Side-chain swaps in a nanobody against a Streptomyces M23 protein

The target is a peptidase M23 domain-containing protein from Streptomyces, possibly just one domain of it.

Target sequence: MTTTLLLTLLFALTGALPPAPAAPPAEGAFRAVRPLPAPLSVARWWDPPPTPYAAGHRGVDLSAPAGAEVRAVGPGRVHYAGPVAGRGVLSLTLPGGLRTTYEPVRALVAEGEAVTAGQVVAVLTEGSHCPGPCLHWGLLAGEDAYRNPLTLLPGPTPRLLPSAPGPEGTTP

Starting nanobody: QVQLQESGGGLVQAGGSLRLSCAASGNTFSTSVMGWYRQAPGKEREFVAAINSNGRSVYADSVKGRFTISRDNAKNTVYLQMNSLKPEDTAVYYCASLTDSYWGQGTQVTVSS

The two are predicted to dock like this:
Amino acid sequence: MTTTLLLTLLFALTGALPPAPAAPPAEGAFRAVRPLPAPLSVARWWDPPPTPYAAGHRGVDLSAPAGAEVRAVGPGRVHYAGPVAGRGVLSLTLPGGLRTTYEPVRALVAEGEAVTAGQVVAVLTEGSHCPGPCLHWGLLAGEDAYRNPLTLLPGPTPRLLPSAPGPEGTTP
Amino acid sequence: QVQLQESGGGLVQAGGSLRLSCAASGNTFSTSVMGWYRQAPGKEREFVAAINSNGRSVYADSVKGRFTISRDNAKNTVYLQMNSLKPEDTAVYYCASLTDSYWGQGTQVTVSS
């Protein structure tokens, strides 16, 4: 006897069986949203250091004007919002044991607050380490497991912007 | 569909005050993050202030303590109270919905010395 067979029989016999309630979102899985308005412009790519102290880049830098809205890339909770070494930092816990970080920002949310995917949670500030304004966006899976945050983004067609003669394919 | 209309700009002497208003049309205002931006001639548009749907606000350092952003959700309106105005505050001021990525047409503020 299988649950599928029972559900099929109930649907056929009653005709009035209400639809099942929507399942809650699967724990540890979510569909990420862009942290900045499209199109994303990568100023500095993910380039993990080969050793803990070697040169590298443990996130991506996304070009945007200061004041650009910064969106929560997924549902979660504010882990930290405040200054770190004189720059504003926002960090969110995400499903699946992930944590994401944004800097430099002015947070519009406070530590401990719940956030939804796509919610405007901060504005980008000046004083990034890029030549122009940029958002450093980081992703950690656990304590020290840095990941390329661009792998979170859903997309049938990832765009390659650095060599393109403008954003010709703004849609996929 | 959101439309934003700024008003309240004008000419004012240094040290004076102005209050800008931004009326929003459409049905998403009460859940939106709203903001004010400005652009002086020959300069890039810069952030001034933003306010979330719960009333929490953030400010650019250059205006903190002098400008106050507020909202009235019953009137679908966001305000910018500008006190202790300086000639450096001269710009076109734009209302924006950060949530919906829409901009108003702008209102001119001119501060004479």

The target's site spans strands and loops, mixing hydrophobic L108, V120 and V123 with charged E69, R71, R106 and E113. Numbering is sequential along each chain, not by an antibody scheme, and residues belong to the nanobody unless marked as the target's. Every structure and every effect on binding described here comes from computation rather than measurement. Each design is made from, and compared with, the best so far, called the parent.

1. Q: What do the CDR2 swaps N52D and Y59R do? A: Predicted affinity is far lower. In the parent, N52 hydrogen-bonds to the backbone of target L108, and the Y59 backbone bonds to target R106. Aspartate lacks asparagine's hydrogen-bond donor, and arginine may repel target R106. The design cannot be placed reliably on the target, so these explanations are inferences.

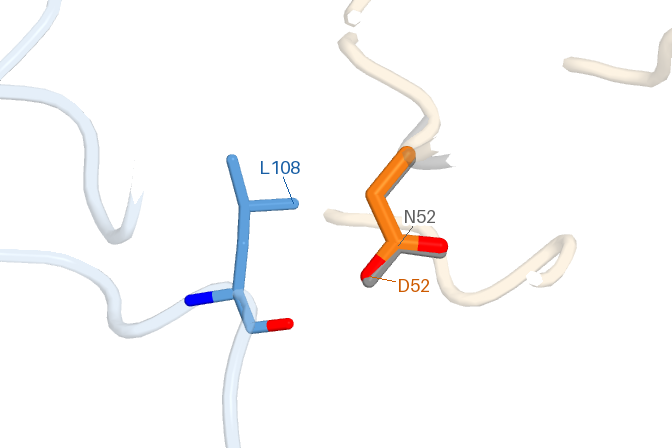
N52D is overlaid on the parent's pose by target L108, with the old side chain gray, the new one orange and target residues blue. In every panel, a dashed line is a polar contact in that particular model; the discussion ignores those that don't recur across predictions.

2. Q: How do V58Y and Y59E, both in CDR2, fare? A: The design ranks far lower, and the parent stays. V58 rests against target R106 and L108, where a tyrosine ring may be too large. The bond from Y59 uses its backbone, so the effect of glutamate is unclear, and no dependable pose emerges to settle it.

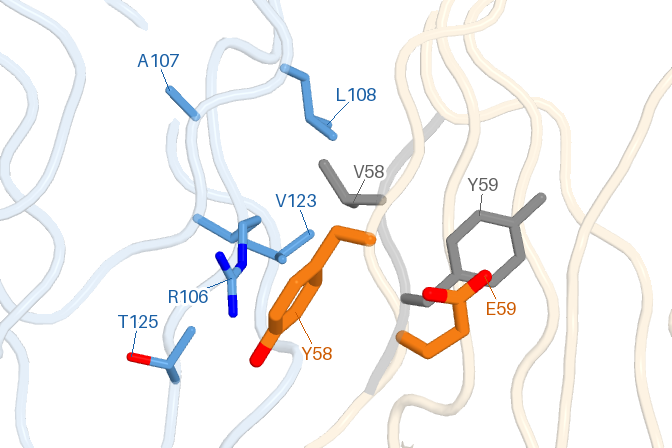
V58Y and Y59E are shown with target R106, L108 and V123.

3. Q: What follows from V33S in CDR1 and S101R in CDR3? A: This design is predicted to bind better and becomes the parent. S33 keeps valine's contact with target V120. Where S101 hydrogen-bonds to target E69, R101 forms a salt bridge and packs against both that glutamate and target P37. Arginine's reach and charge plausibly help, although the pose shifts and neither swap is tested alone.

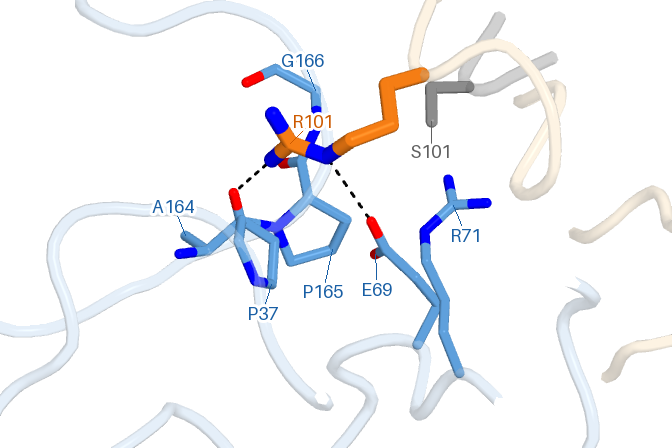
S101R is shown with target P37, E69 and R71.

4. Q: What if the same positions take S33G and R101L? A: The modelled interface deteriorates sharply, leaving no trustworthy pose. Glycine has no side chain to set against target V120, and leucine can offer target E69 neither a salt bridge nor a side-chain hydrogen bond. Either loss could matter.

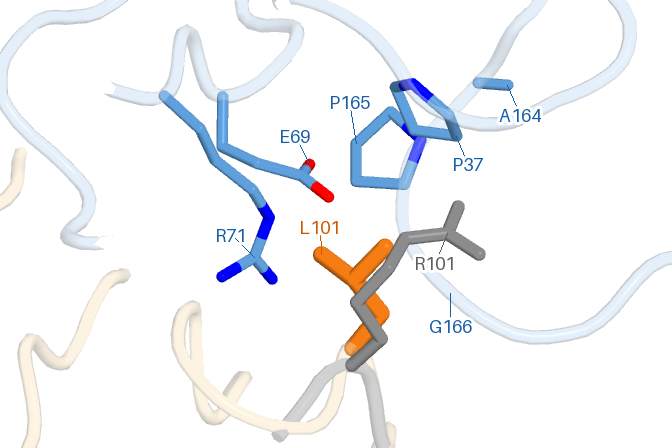
R101L is overlaid on the parent's pose near target P37, E69 and R71.

5. Q: How does Y59D do alongside the CDR3 swaps L98F and R101K? A: The combination is expected to reduce affinity greatly. L98 lies against target V120 while its backbone bonds to target R71, an arrangement that a rigid ring might disturb. Lysine keeps the charge that pairs with target E69 but lacks arginine's broad hydrogen-bonding group. Aspartate need not break the backbone bond to target R106. With the placement uncertain, the cause stays open.

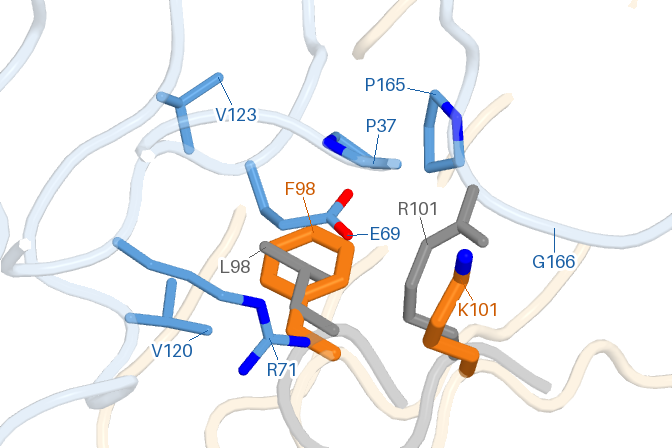
L98F and R101K are overlaid on the parent's pose near target E69, R71 and V120.

6. Q: What is the effect of S57A and V58I in CDR2? A: Predicted affinity is about the same, so the parent is kept. Neither serine nor alanine at 57 makes lasting contact with the target. In a shifted pose, I58 retains valine's contacts with target R106 and L108 and also reaches target V123, without an evident net benefit.

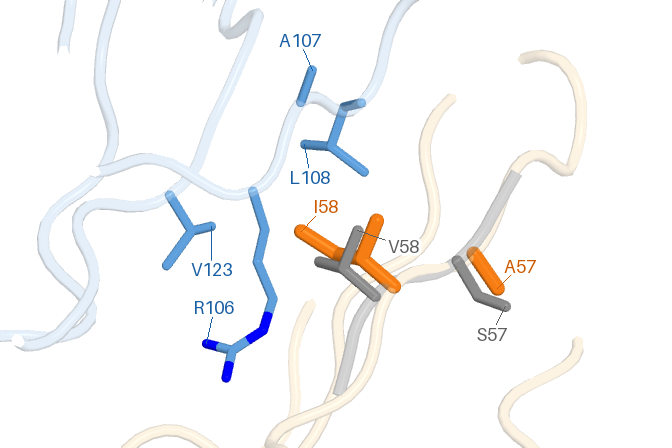
V58I and S57A are shown with target R106, L108 and V123.

7. Q: What about S33T in CDR1 with N54K and V58I in CDR2? A: The modelled interface improves, and all three swaps are carried forward. T33 stays against target V120, I58 adds contact with target V123, and the pose shifts. N54 has no steady partner, whereas K54 forms a salt bridge with target E113. Since V58I brings no gain in design 6, the new charge pair is an appealing explanation, but threonine's extra methyl group or the combination could also contribute.

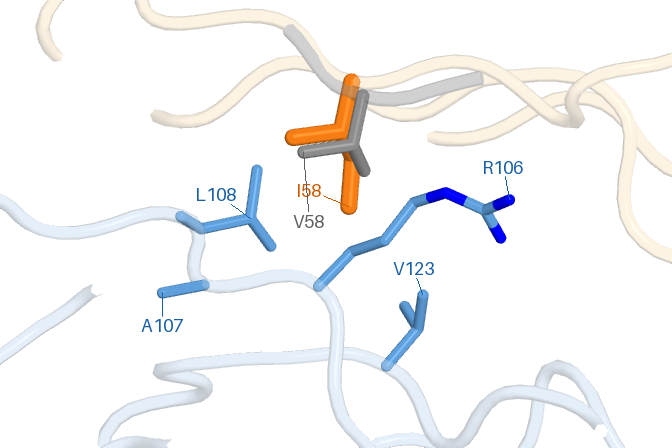
V58I is shown with target R106, A107, L108 and V123.

8. Q: What happens with A50P in CDR2 and T99Y in CDR3? A: The design is predicted to bind far worse. In the parent, A50 only grazes target L108, and T99 bonds to target R71 through its backbone. These contacts do little to explain why no convincing pose survives, though proline might distort the nanobody's backbone or tyrosine might crowd the interface.

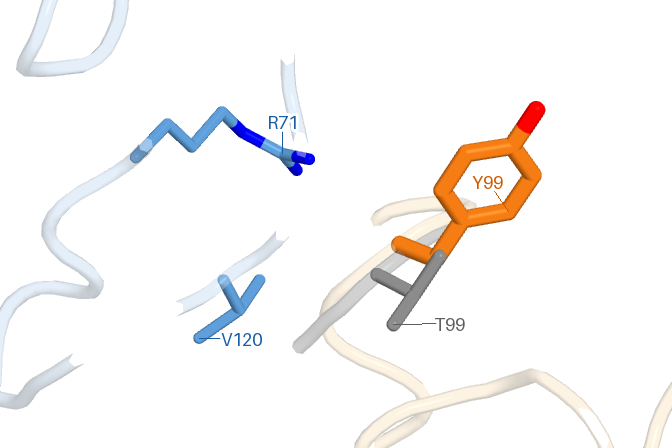
T99Y is overlaid on the parent's pose near target R71 and V120.

9. Q: How do the CDR2 swaps R56F and I58Q compare with the parent? A: They rank far lower, with the binding geometry unresolved. The parent's R56 leans on target L108, while I58 nestles among target R106, L108 and V123. Glutamine's polar amide probably suits that largely nonpolar patch poorly, and phenylalanine may not fit where flexible arginine does.

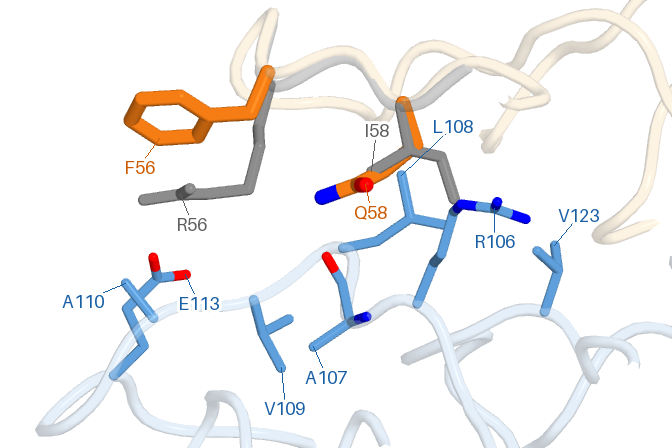
I58Q and R56F are overlaid on the parent's pose near target R106, L108, E113 and V123.

10. Q: What comes of N52I and Y59G in CDR2? A: Predicted affinity is much lower, and the pose is unreliable. Isoleucine cannot reproduce the hydrogen bond from N52 to the backbone of target L108. Glycine could in principle keep the backbone bond to target R106, but its flexibility may loosen that stretch of the nanobody.

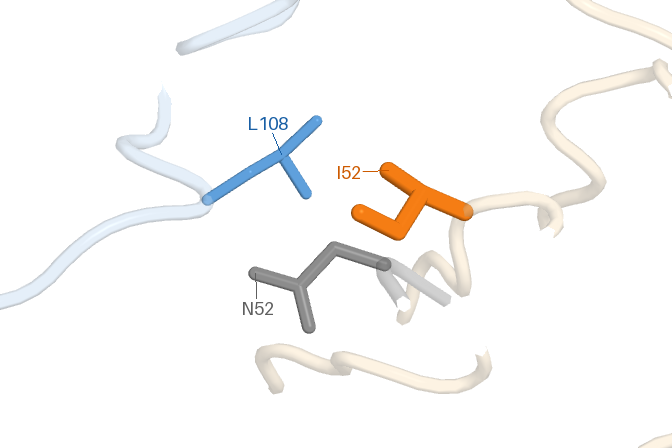
N52I is shown with target L108.

11. Q: Where does a design with I58W in CDR2 and L98H in CDR3 rank? A: It ranks far lower and finds no well-defined position on the target. Tryptophan may overfill the space that I58 occupies beside target L108 and V123. Histidine, more polar and differently shaped, may fail to match the packing of L98 against target E69 and V120.

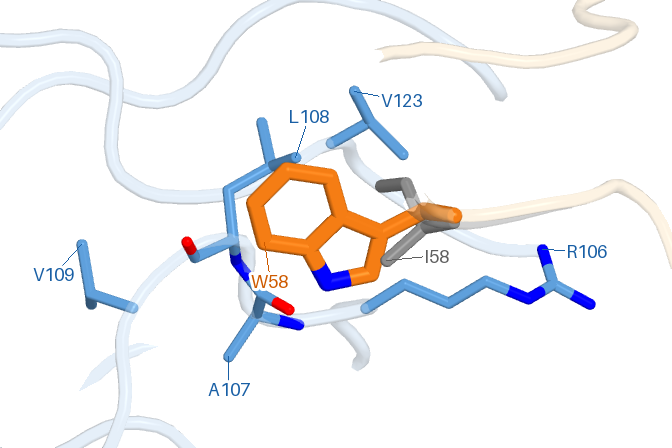
I58W is overlaid on the parent's pose near target R106, L108 and V123.

12. Q: What do N52L and R56I in CDR2 do together with R101E in CDR3? A: They are expected to reduce affinity severely. In this parent, R101 touches target P37 and pairs with target E69, despite lying near the like charge of target R71. Glutamate would probably turn that pairing into repulsion. L52 also gives up the amide that bonds to target L108, and I56 may pack differently on the same residue. No credible pose is available to check these ideas.

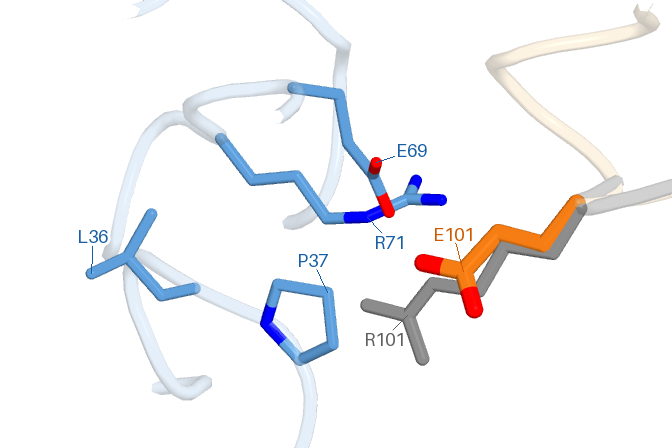
R101E is overlaid on the parent's pose near target P37, E69 and R71.

13. Q: How does CDR2 respond to K54N, R56H and I58Y? A: The modelled interface deteriorates greatly, and its geometry becomes uncertain. K54N removes the charge that pairs with target E113, but earlier parents hold a pose with N54. Suspicion therefore falls more on tyrosine's bulk at 58, as in design 2, or on histidine replacing R56 against target L108.

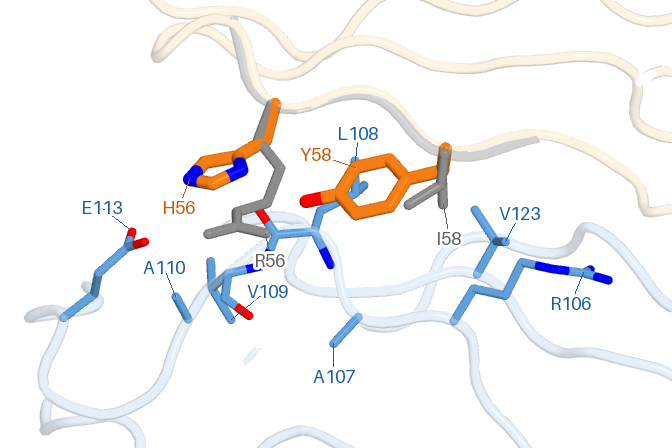
I58Y and R56H are overlaid on the parent's pose near target R106, L108, E113 and V123.

14. Q: What results from R56Y and Y59D in CDR2? A: The design is predicted to bind worse. Where R56 packs against target L108, Y56 merely brushes target L108 and E113. D59 preserves the backbone bond to target R106, showing that this bond does not require tyrosine, and A50 now settles against target L108. Weaker packing at 56 may explain the decline, though a cost from aspartate cannot be excluded.

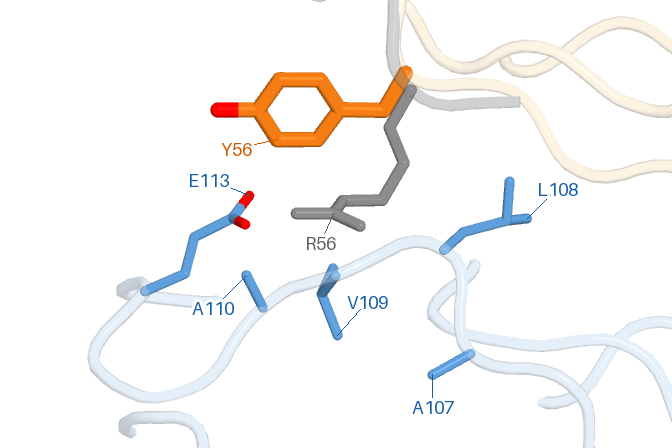
R56Y is shown with target L108, V109 and E113.

15. Q: What is the effect of I58E in CDR2 with R101I in CDR3? A: Predicted affinity is far lower, with no secure pose, and the parent stays. Glutamate puts a charge where I58 meets target L108 and V123, a likely cost even with target R106 nearby. Isoleucine at 101 cannot maintain the salt bridge to target E69.

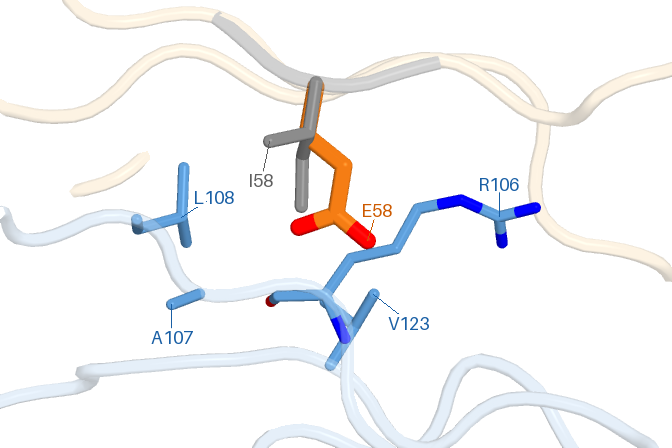
I58E is overlaid on the parent's pose near target R106, L108 and V123.

The best overall is design 7, which carries V33T, N54K, V58I and S101R relative to the start. It is predicted to bind far better than the starting nanobody, and its interface is modelled with confidence.

Final sequence: QVQLQESGGGLVQAGGSLRLSCAASGNTFSTSTMGWYRQAPGKEREFVAAINSKGRSIYADSVKGRFTISRDNAKNTVYLQMNSLKPEDTAVYYCASLTDRYWGQGTQVTVSS

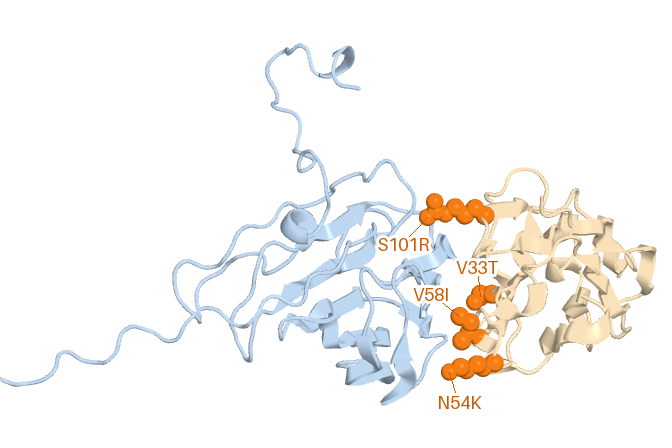
The whole final complex is shown with the target pale blue, the nanobody pale orange and side chains that differ from the start as orange spheres.

Against this target, the predictions favor complementary charges around compact packing. R101 pairs with target E69, K54 with target E113, and framework D61 with target R106. A medium-sized aliphatic residue at 58, isoleucine or valine, suits the patch around target L108, which R56 also covers, while small T33 and aliphatic L98 meet target V120. The framework aromatics, never varied here, complete the packing: Y37 lies on target G67 and bonds to its backbone, and F47 rests on target G67 and V123.

The predictions also favor keeping the N52 amide against the backbone of target L108, along with the backbone bonds from Y59 to target R106 and from L98 and T99 to target R71. They disfavor designs with aromatic or polar residues at 58, aliphatic or acidic residues at 101, rings at 56 or 98, replacements for N52, or new glycine or proline at the interface. Because every design combines swaps, these preferences for individual positions remain inferences.